Q: The target is the killer suppression protein from Mycobacterium: MVGRDYLRGGSEQRGRFGGILIIVSFATPELRLLCEEPKVAKAKLGDDVARLLRARLADLRSADGLLDLPTGNPRIDGDSYLLDLGSSATMRWEPYGRSAKPAENGLLDWGRVNRVKLVQIDRNTR

The starting nanobody, numbered sequentially along its chain, is: EVQLVESGGGTVQPGGSLRLSCEVSGTISRYYRYGWDRQAPGKQRELVATIRLNGRTGYADSVKGRFAISRDKDKNTVYLEMNNLKPEDTAVYYCDVRFISSSSGRIERSWGQGTQVTVSS

In silico complex, binder last:
């Protein structure tokens, strides 16, 4: 039984189509609370954005890799990965840990990124 | 601009084999995944097989062990070897690529016009 917990940081869980399953983290306790507590998300973000936040988090948990997310208009902006919460808000995720290492050309290899940290939720004005 | 041209489809008896080819041409982009989808009459399009740049492959449960995806980098061609074909494999097969657009950062997808595979019962 030795080594199971010690291998968690290096273990790879793969999706059916060869992607590496995504591991999420949160930059602040406030962001973690928003993502983990539906009542807090509803109070802070409103019903619609809170519902979409939960849906996007579920997508991240089940997707066959970060670049294969089915919804949310996923896109790259510099070293950030953006996901929309409808027209009202956008989540900004950044790689962390080993995923934050750039390739030889100085850019992130997004095909190998599986560890992302939510760093902010930006509210879009109309 | 990316263009994909599928070929190699046809009609075979159950238990038969076919090899599909997909020639990929066009502008250089950061391709991260190649794949084959299929769409049977009256059904939704489904992902069948994938191959990533590092060579890792993946398959739908319905074809695992019977289909094999591969890539020839020199010819920029993706293949799908289909063995032990069954009537439920009858569909139009589409090659696709996924890439990150250099101009928009969006994660985009392109596919060809497809090639028909028919397995007569």
């Amino acid at each position: 039984m030795v080594g199971r917990d010690y291998l968690r940081g290096g273990s790879e869980q793969r999706g059916r189509f060869g992607g590496i399953l995504i591991i999420v983290s949160f930059a602040t306790p406030e962001l973690r609370l928003l993502c983990e507590e539906p009542k807090v998300a509803k109070a802070k973000l409103g019903d619609d954005v809170a519902r979409l936040l939960r849906a996007r988090l579920a997508d991240l948990r089940s997707a066959d890799g970060l670049l294969d997310l089915p919804t949310g208009n996923p896109r790259i902006d510099g070293d950030s990965y953006l996901l929309d919460l409808g027209s009202s808000a956008t989540m900004r995720w950044e790689p962390y840990g080993r995923s934050a290492k750039p390739a030889e050309n100085g850019l992130l290899d997004w095909g190998r990124v599986n560890r992302v940290k939510l760093v902010q939720i930006d509210r879009n004005t109309r | 601009e990316v263009q994909l041209v599928e070929s190699g489809g046809g009609t075979v008896q159950p238990g038969g084999s076919l090899r599909l080819s997909c020639e990929v041409s066009g502008t250089i982009s950061r391709y991260y995944r190649y794949g084959w989808d299929r769409q049977a009459p009256g059904k939704q399009r489904e992902l069948v097989a994938t191959i990533r740049l590092n060579g890792r492959t993946g398959y739908a449960d319905s074809v695992k062990g019977r289909f094999a995806i591969s890539r020839d980098k020199d010819k920029n061609t993706v293949y799908l070897e289909m063995n032990n074909l069954k009537p439920e494999d009858t569909a139009v097969y589409y090659c696709d690529v996924r890439f990150i657009s250099s101009s928009s950062g969006r994660i985009e997808r392109s596919w060809g016009q497809g090639t028909q595979v028919t397995v007569s019962s």

A: Every structure here, and every gain, loss or tie in binding, is computed rather than measured.

Q: The first variant combines Y32L in CDR1 with N54D in CDR2. Binder Y32 rests on target L67 and hydrogen-bonds to its backbone, while N54 has no stable partner. How does binding change?

A: Predicted binding improves, and this variant becomes the parent. L32 keeps the contact with target L67 without the hydrogen bond. D54 forms a salt bridge with target R112, which may outweigh its closeness to the negative target D109. Neither replacement can be credited alone.

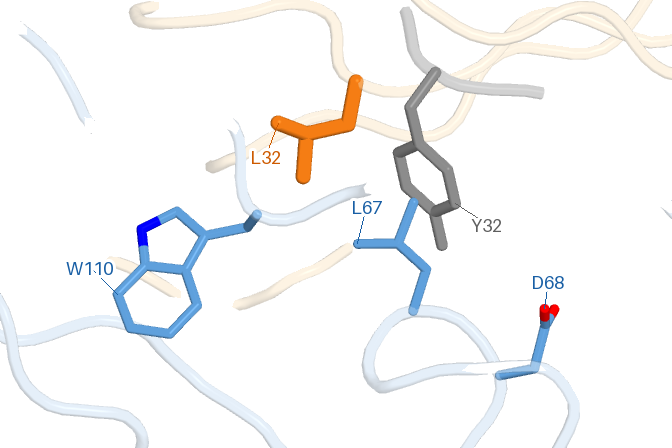
Y32L beside target L67, D68 and W110, with the old side chain gray, the new one orange and target residues blue. Throughout, dashed lines are the polar contacts of just the one model drawn; some don't hold up in repeat predictions, and the text doesn't count them.

Q: Binder R30 in CDR1 lies against target L107 and hydrogen-bonds to the L108 backbone, while S102 in CDR3 makes no lasting contact. How would R30I with S102R change the interaction?

A: It would weaken it greatly, by prediction, so the parent stays. I30 still touches target L107 but cannot make the side-chain hydrogen bond, and R102 finds no partner. The contacts do not settle which replacement is costly.

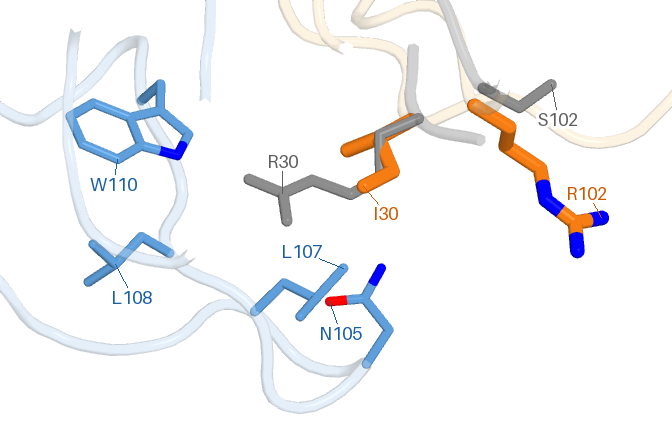
R30I and S102R, with target L107, L108 and W110.

Q: In CDR3, R98 forms a salt bridge with target D68 and a hydrogen bond to the L67 backbone, while binder R109 has no regular contact. Does the R98I, R109K variant show enhanced affinity over the parent?

A: Yes, predicted affinity is enhanced, and both replacements carry forward. I98 packs against target L67, and K109 remains unengaged. A nonpolar neighbor may suit that leucine better than a charge does, though K109 could also contribute.

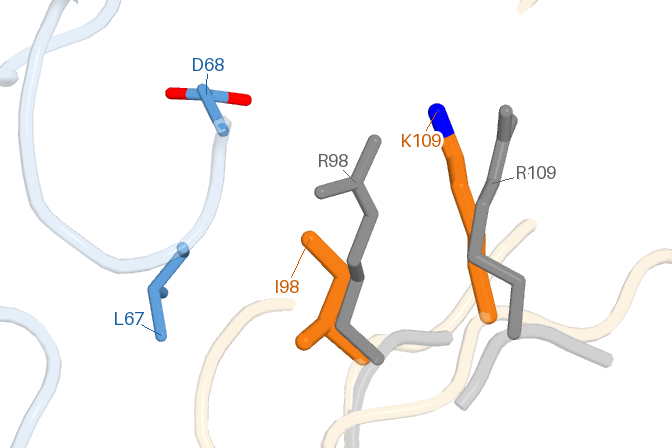
R98I and R109K, with target L67 and D68.

Q: Binder R56 in CDR2 sits near the like charge of target R112. Binder I107 in CDR3 touches target L67, I76 and Y81 and pairs with the P74 backbone. Explain briefly what R56M with I107F does.

A: It leaves computed binding about as is, and the parent is kept. M56 has no stable contact, while F107 adds target W110 but loses the backbone pairing. The binder also shifts, loosening R52 from target F17 and G18, so gains and losses may cancel.

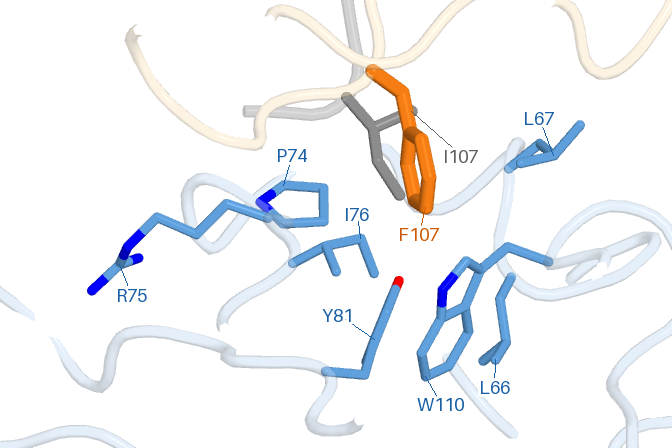
I107F among target L67, P74, I76, Y81 and W110.

Q: Binder D54 holds the salt bridge to target R112. How would D54N, again with I107F at the hydrophobic patch, change the interaction?

A: The modelled interaction would be much weaker, so neither is kept. N54 only grazes target R112, and F107 again gains target W110 while losing the P74 bond. Since I107F was tolerated alongside R56M, the missing negative charge is the likelier cause.

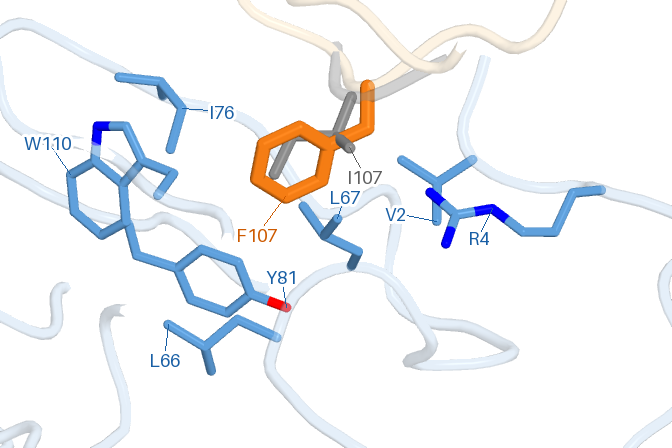
I107F with target L67, I76, Y81 and W110.

Q: In CDR2, R52 lies on target G18 and hydrogen-bonds to the backbones of F17, G18 and G111. In CDR3, G105 pairs with the target I76 backbone. Does R52S with G105F enhance affinity?

A: No, predicted affinity is sharply diminished, and the parent stands. F105 retains the backbone pairing, but S52 no longer holds the target, and binder T50 stops packing against target F17. Serine is probably too short to reach this loop, although F105 may share the blame.

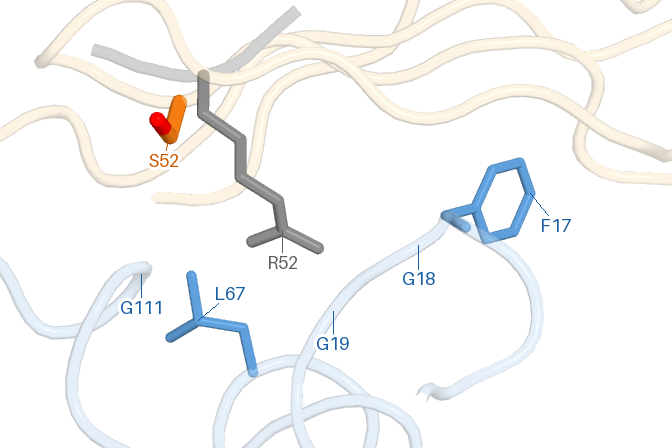
R52S near target F17, G18, G19 and G111.

Q: Binder G58 in CDR2 just brushes target R16 and F17, and G105 has its backbone bond to target I76. What do G58I and G105P do to binding?

A: They erode predicted binding severely and are dropped. No reliable bound arrangement emerges, so there are no contacts to interpret. Proline lacks an amide hydrogen and restricts the backbone, which could disrupt pairing with the target strand, while I58 might crowd its surroundings.

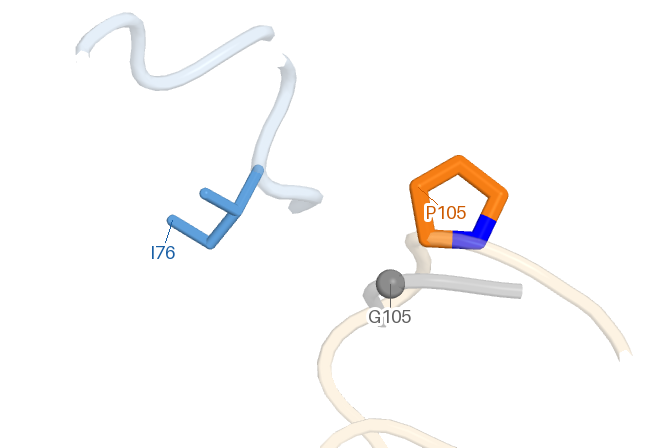
G105P beside target I76.

Q: Binder L32 touches target L67 and W110, and T50 in CDR2 both packs against target F17 and hydrogen-bonds to its backbone. How would L32Y with T50V change the interaction?

A: It would be far weaker in the prediction, leaving the parent in place. V50 keeps the packing but has no hydroxyl for the bond. Y32 touches target L67 but not W110, and binder R30 loses target L107 and L108. Either replacement could explain the drop.

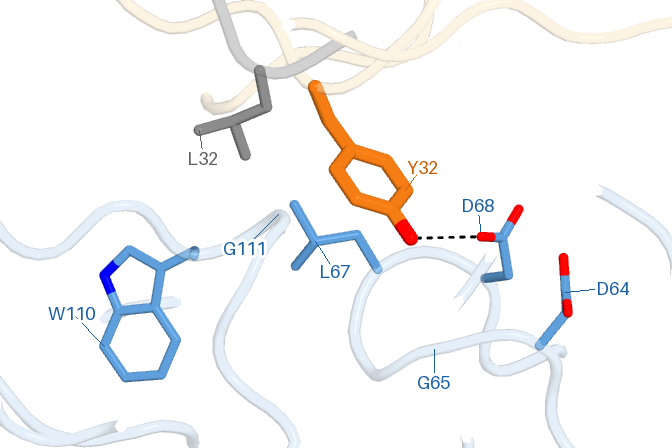
L32Y with target D64, L67, D68 and W110.

Q: Binder D54 pairs with target R112, while S104 in CDR3 only skims target R75. Does the D54A, S104G variant have higher affinity than the parent?

A: No, its computed affinity is much lower, and it is set aside. A54 loses target R112, while G104 skims R75 as before. Two variants lacking this salt bridge now fare badly, suggesting that the charge matters, though neither isolates it.

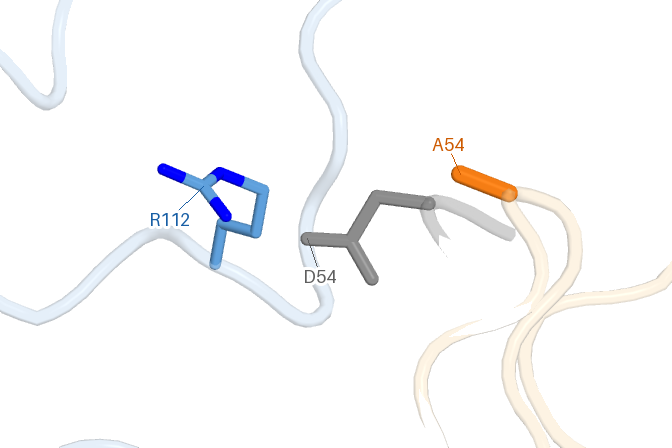
D54A beside target R112.

Q: Binder R30 contacts target L107 and L108, and G58 lightly meets target R16 and F17. Explain how R30I with G58N affects binding.

A: Predicted binding falls steeply, so the parent remains. I30 retains only target L107. N58 settles against target F17 and G18, but binder R52 loses its bond to the F17 backbone. A side chain at 58 may disturb that loop contact, though its effect cannot be separated from that of R30I.

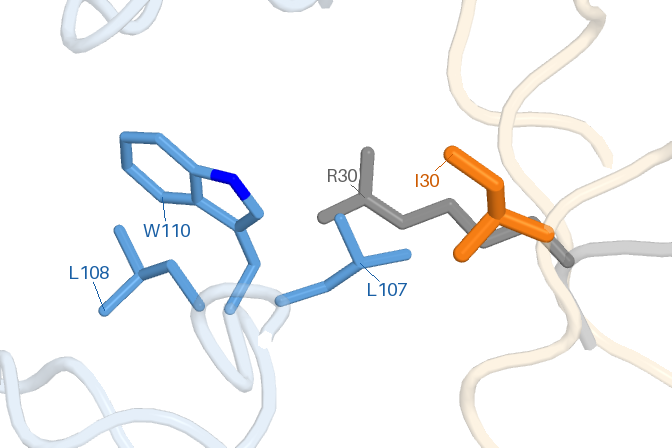
R30I with target L107, L108 and W110.

Q: How would R30Y with L53Y change the interaction? R30 has those same contacts, and L53 in CDR2 leans on target D109.

A: It is expected to weaken greatly, and neither replacement is adopted. The binder cannot be placed with confidence, so contacts offer no explanation. One or both rings may be too bulky beside this target loop.

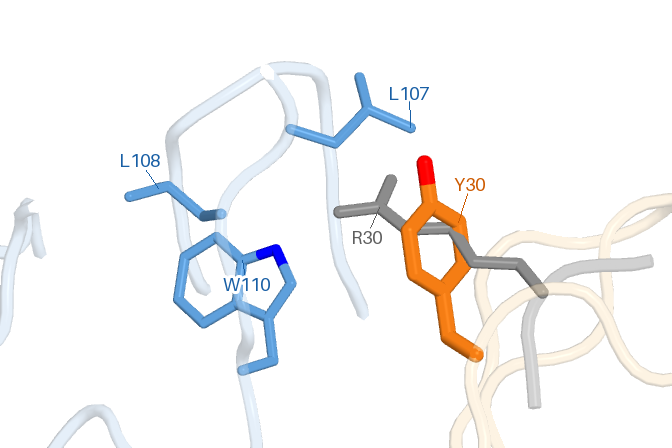
R30Y with target L107, L108 and W110.

Q: Binder R52 hydrogen-bonds to the target backbone at F17, G18 and G111. Does R52Y alone show enhanced affinity?

A: Yes, modelled affinity is enhanced, making this the new parent. Y52 lies against target G18 and G111 and hydrogen-bonds to the G19 backbone, while binder R56 gains contact with target I20. Glycines leave the backbone exposed, which plausibly suits a flat ring tipped with a hydroxyl.

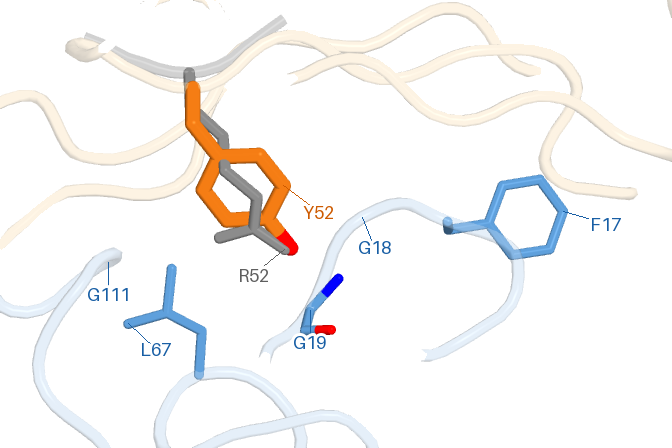
R52Y among target F17, G18, G19 and G111.

Q: Binder I100 in CDR3 rests against target I76. What does I100V do?

A: It leaves predicted binding essentially unchanged, and the parent keeps isoleucine. V100 still reaches target I76, so the extra carbon seems dispensable.

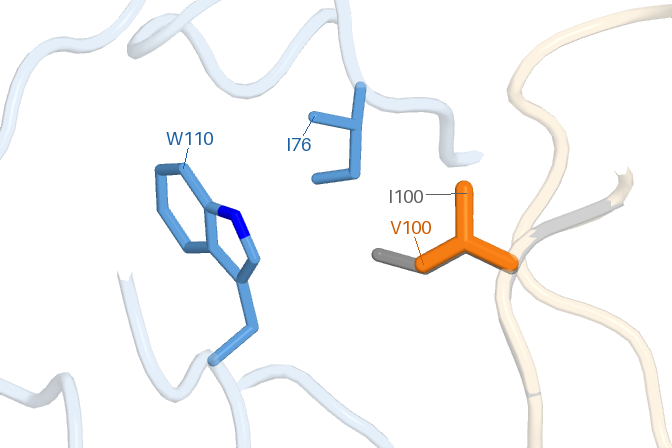
I100V with target I76 and W110.

Q: Binder Y59 in CDR2 shares a backbone hydrogen bond with target R16. How would Y59D change the interaction?

A: By prediction it likely wouldn't, and the parent is retained. D59 keeps that bond, presumably because it needs only main-chain atoms. Binder Y52 loses its bond to target G19 without evident cost.

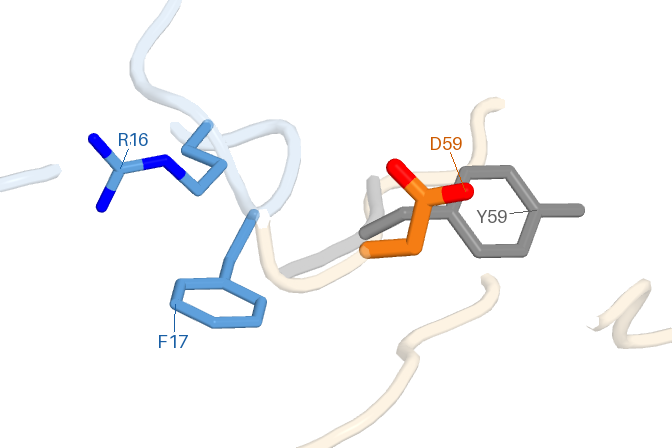
Y59D beside target R16 and F17.

Q: Binder R30 still engages target L107 and L108, and S101 in CDR3 has no consistent partner. Does the R30I, S101A variant improve on the parent's affinity?

A: No, predicted affinity is comparable, and the parent stays. Neither I30 nor A101 holds a stable contact. The R30 contacts therefore look dispensable in this parent, and the earlier losses with R30I may reflect the accompanying replacements or the different parents.

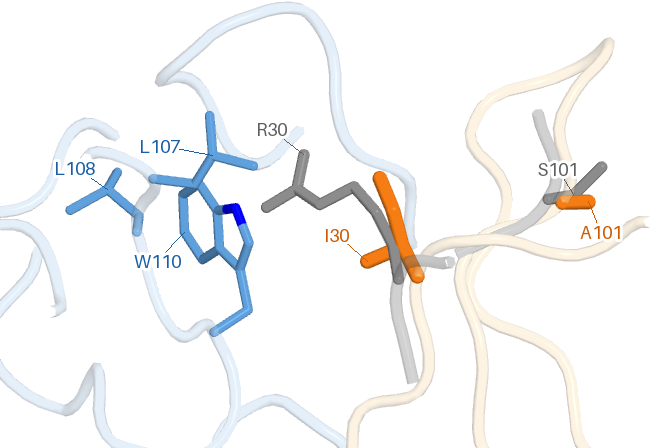
R30I and S101A, with target L107, L108 and W110.

Q: Binder L53 touches target D109. Binder R56 lies against target I20 and the like-charged R14, and hydrogen-bonds to the G18 and G111 backbones. How do L53R and R56Y alter binding?

A: They erode computed binding and are not kept. R53 touches target D109 without forming a salt bridge. Y56 hydrogen-bonds to target R14 and contacts R14, G18 and R112, but gives up I20 and the backbone bonds. Those may be worth more than the new contacts.

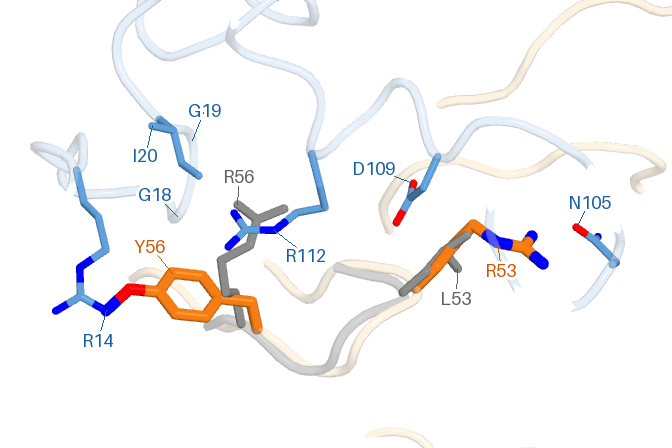
R56Y and L53R, with target R14, G18, I20, D109 and R112.

Q: With binder L53 on target D109 and binder I100 on target I76, how would L53Y plus I100M change the interaction?

A: The predicted interaction would weaken greatly, so the parent holds. M100 keeps target I76, but Y53 hardly reaches D109. Binder R30 loses its contacts, and L32 loses target W110. Both variants containing L53Y fare very poorly, suggesting that the ring fits badly, perhaps by unsettling CDR1.

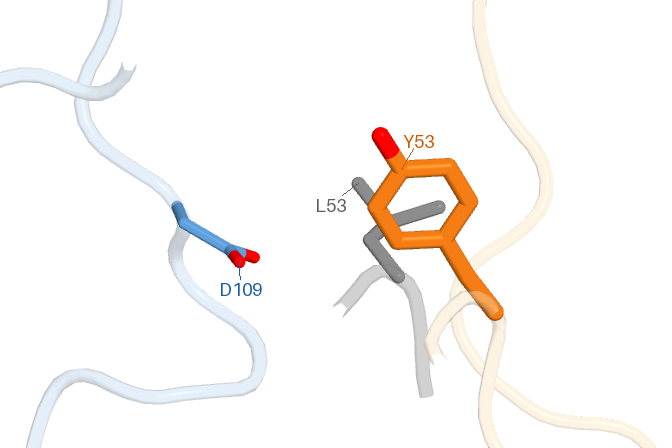
L53Y beside target D109.

Q: Binder R106 in CDR3 hydrogen-bonds to target N73 and lies along N73 and R75. Does R106S show enhanced affinity?

A: No, computed affinity is comparable, and R106 stays. S106 still hydrogen-bonds to target N73, so the lost packing appears to matter little.

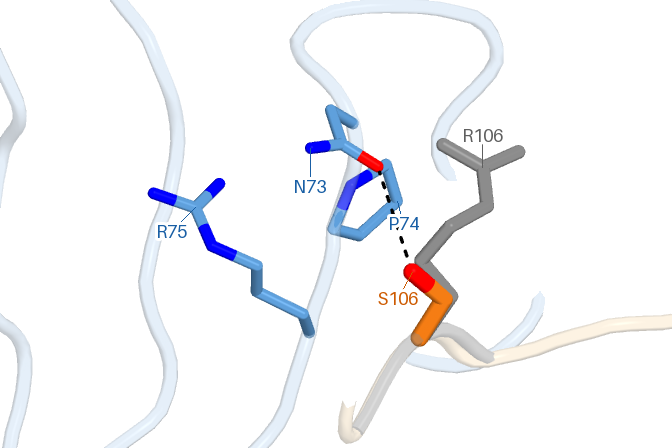
R106S with target N73, P74 and R75.

Q: Which design comes out best overall?

A: The one carrying Y32L, R52Y, N54D, R98I and R109K. It is predicted to bind far better than the starting nanobody, with a confidently modelled interface. Its sequence is: EVQLVESGGGTVQPGGSLRLSCEVSGTISRYLRYGWDRQAPGKQRELVATIYLDGRTGYADSVKGRFAISRDKDKNTVYLEMNNLKPEDTAVYYCDVIFISSSSGRIEKSWGQGTQVTVSS

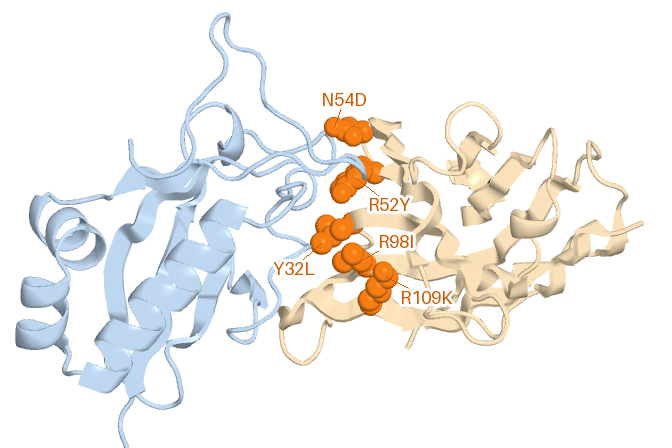
The whole final complex, with the target pale blue, the binder pale orange and side chains that differ from the start as orange spheres.

Q: What does this target want from a binder?

A: The predictions favor aliphatic side chains at binder positions 32, 98, 100 and 107, covering the hydrophobic patch of target L67, I76, Y81 and W110. Beside it, binder G105 and I107 pair through their backbones with target I76 and P74.

At the glycine-rich target loops, they favor tyrosine at binder 52, the only gain traced to a single replacement. Binder T50 and R56 add hydrogen bonds to the exposed backbone, and framework L47 and A60 cover target F17. Aspartate at binder 54 also seems preferred, probably for its charge near target R112, although that salt bridge is not among the final model's stable contacts.

Binder positions 59, 100 and 106 tolerate aspartate, valine and serine respectively, while the need for R30 appears to depend on context. The predictions disfavor serine at 52, tyrosine at 53, losing the charge at 54, adding a side chain at 58 and proline at 105, with the caution that each of these appears only alongside another replacement.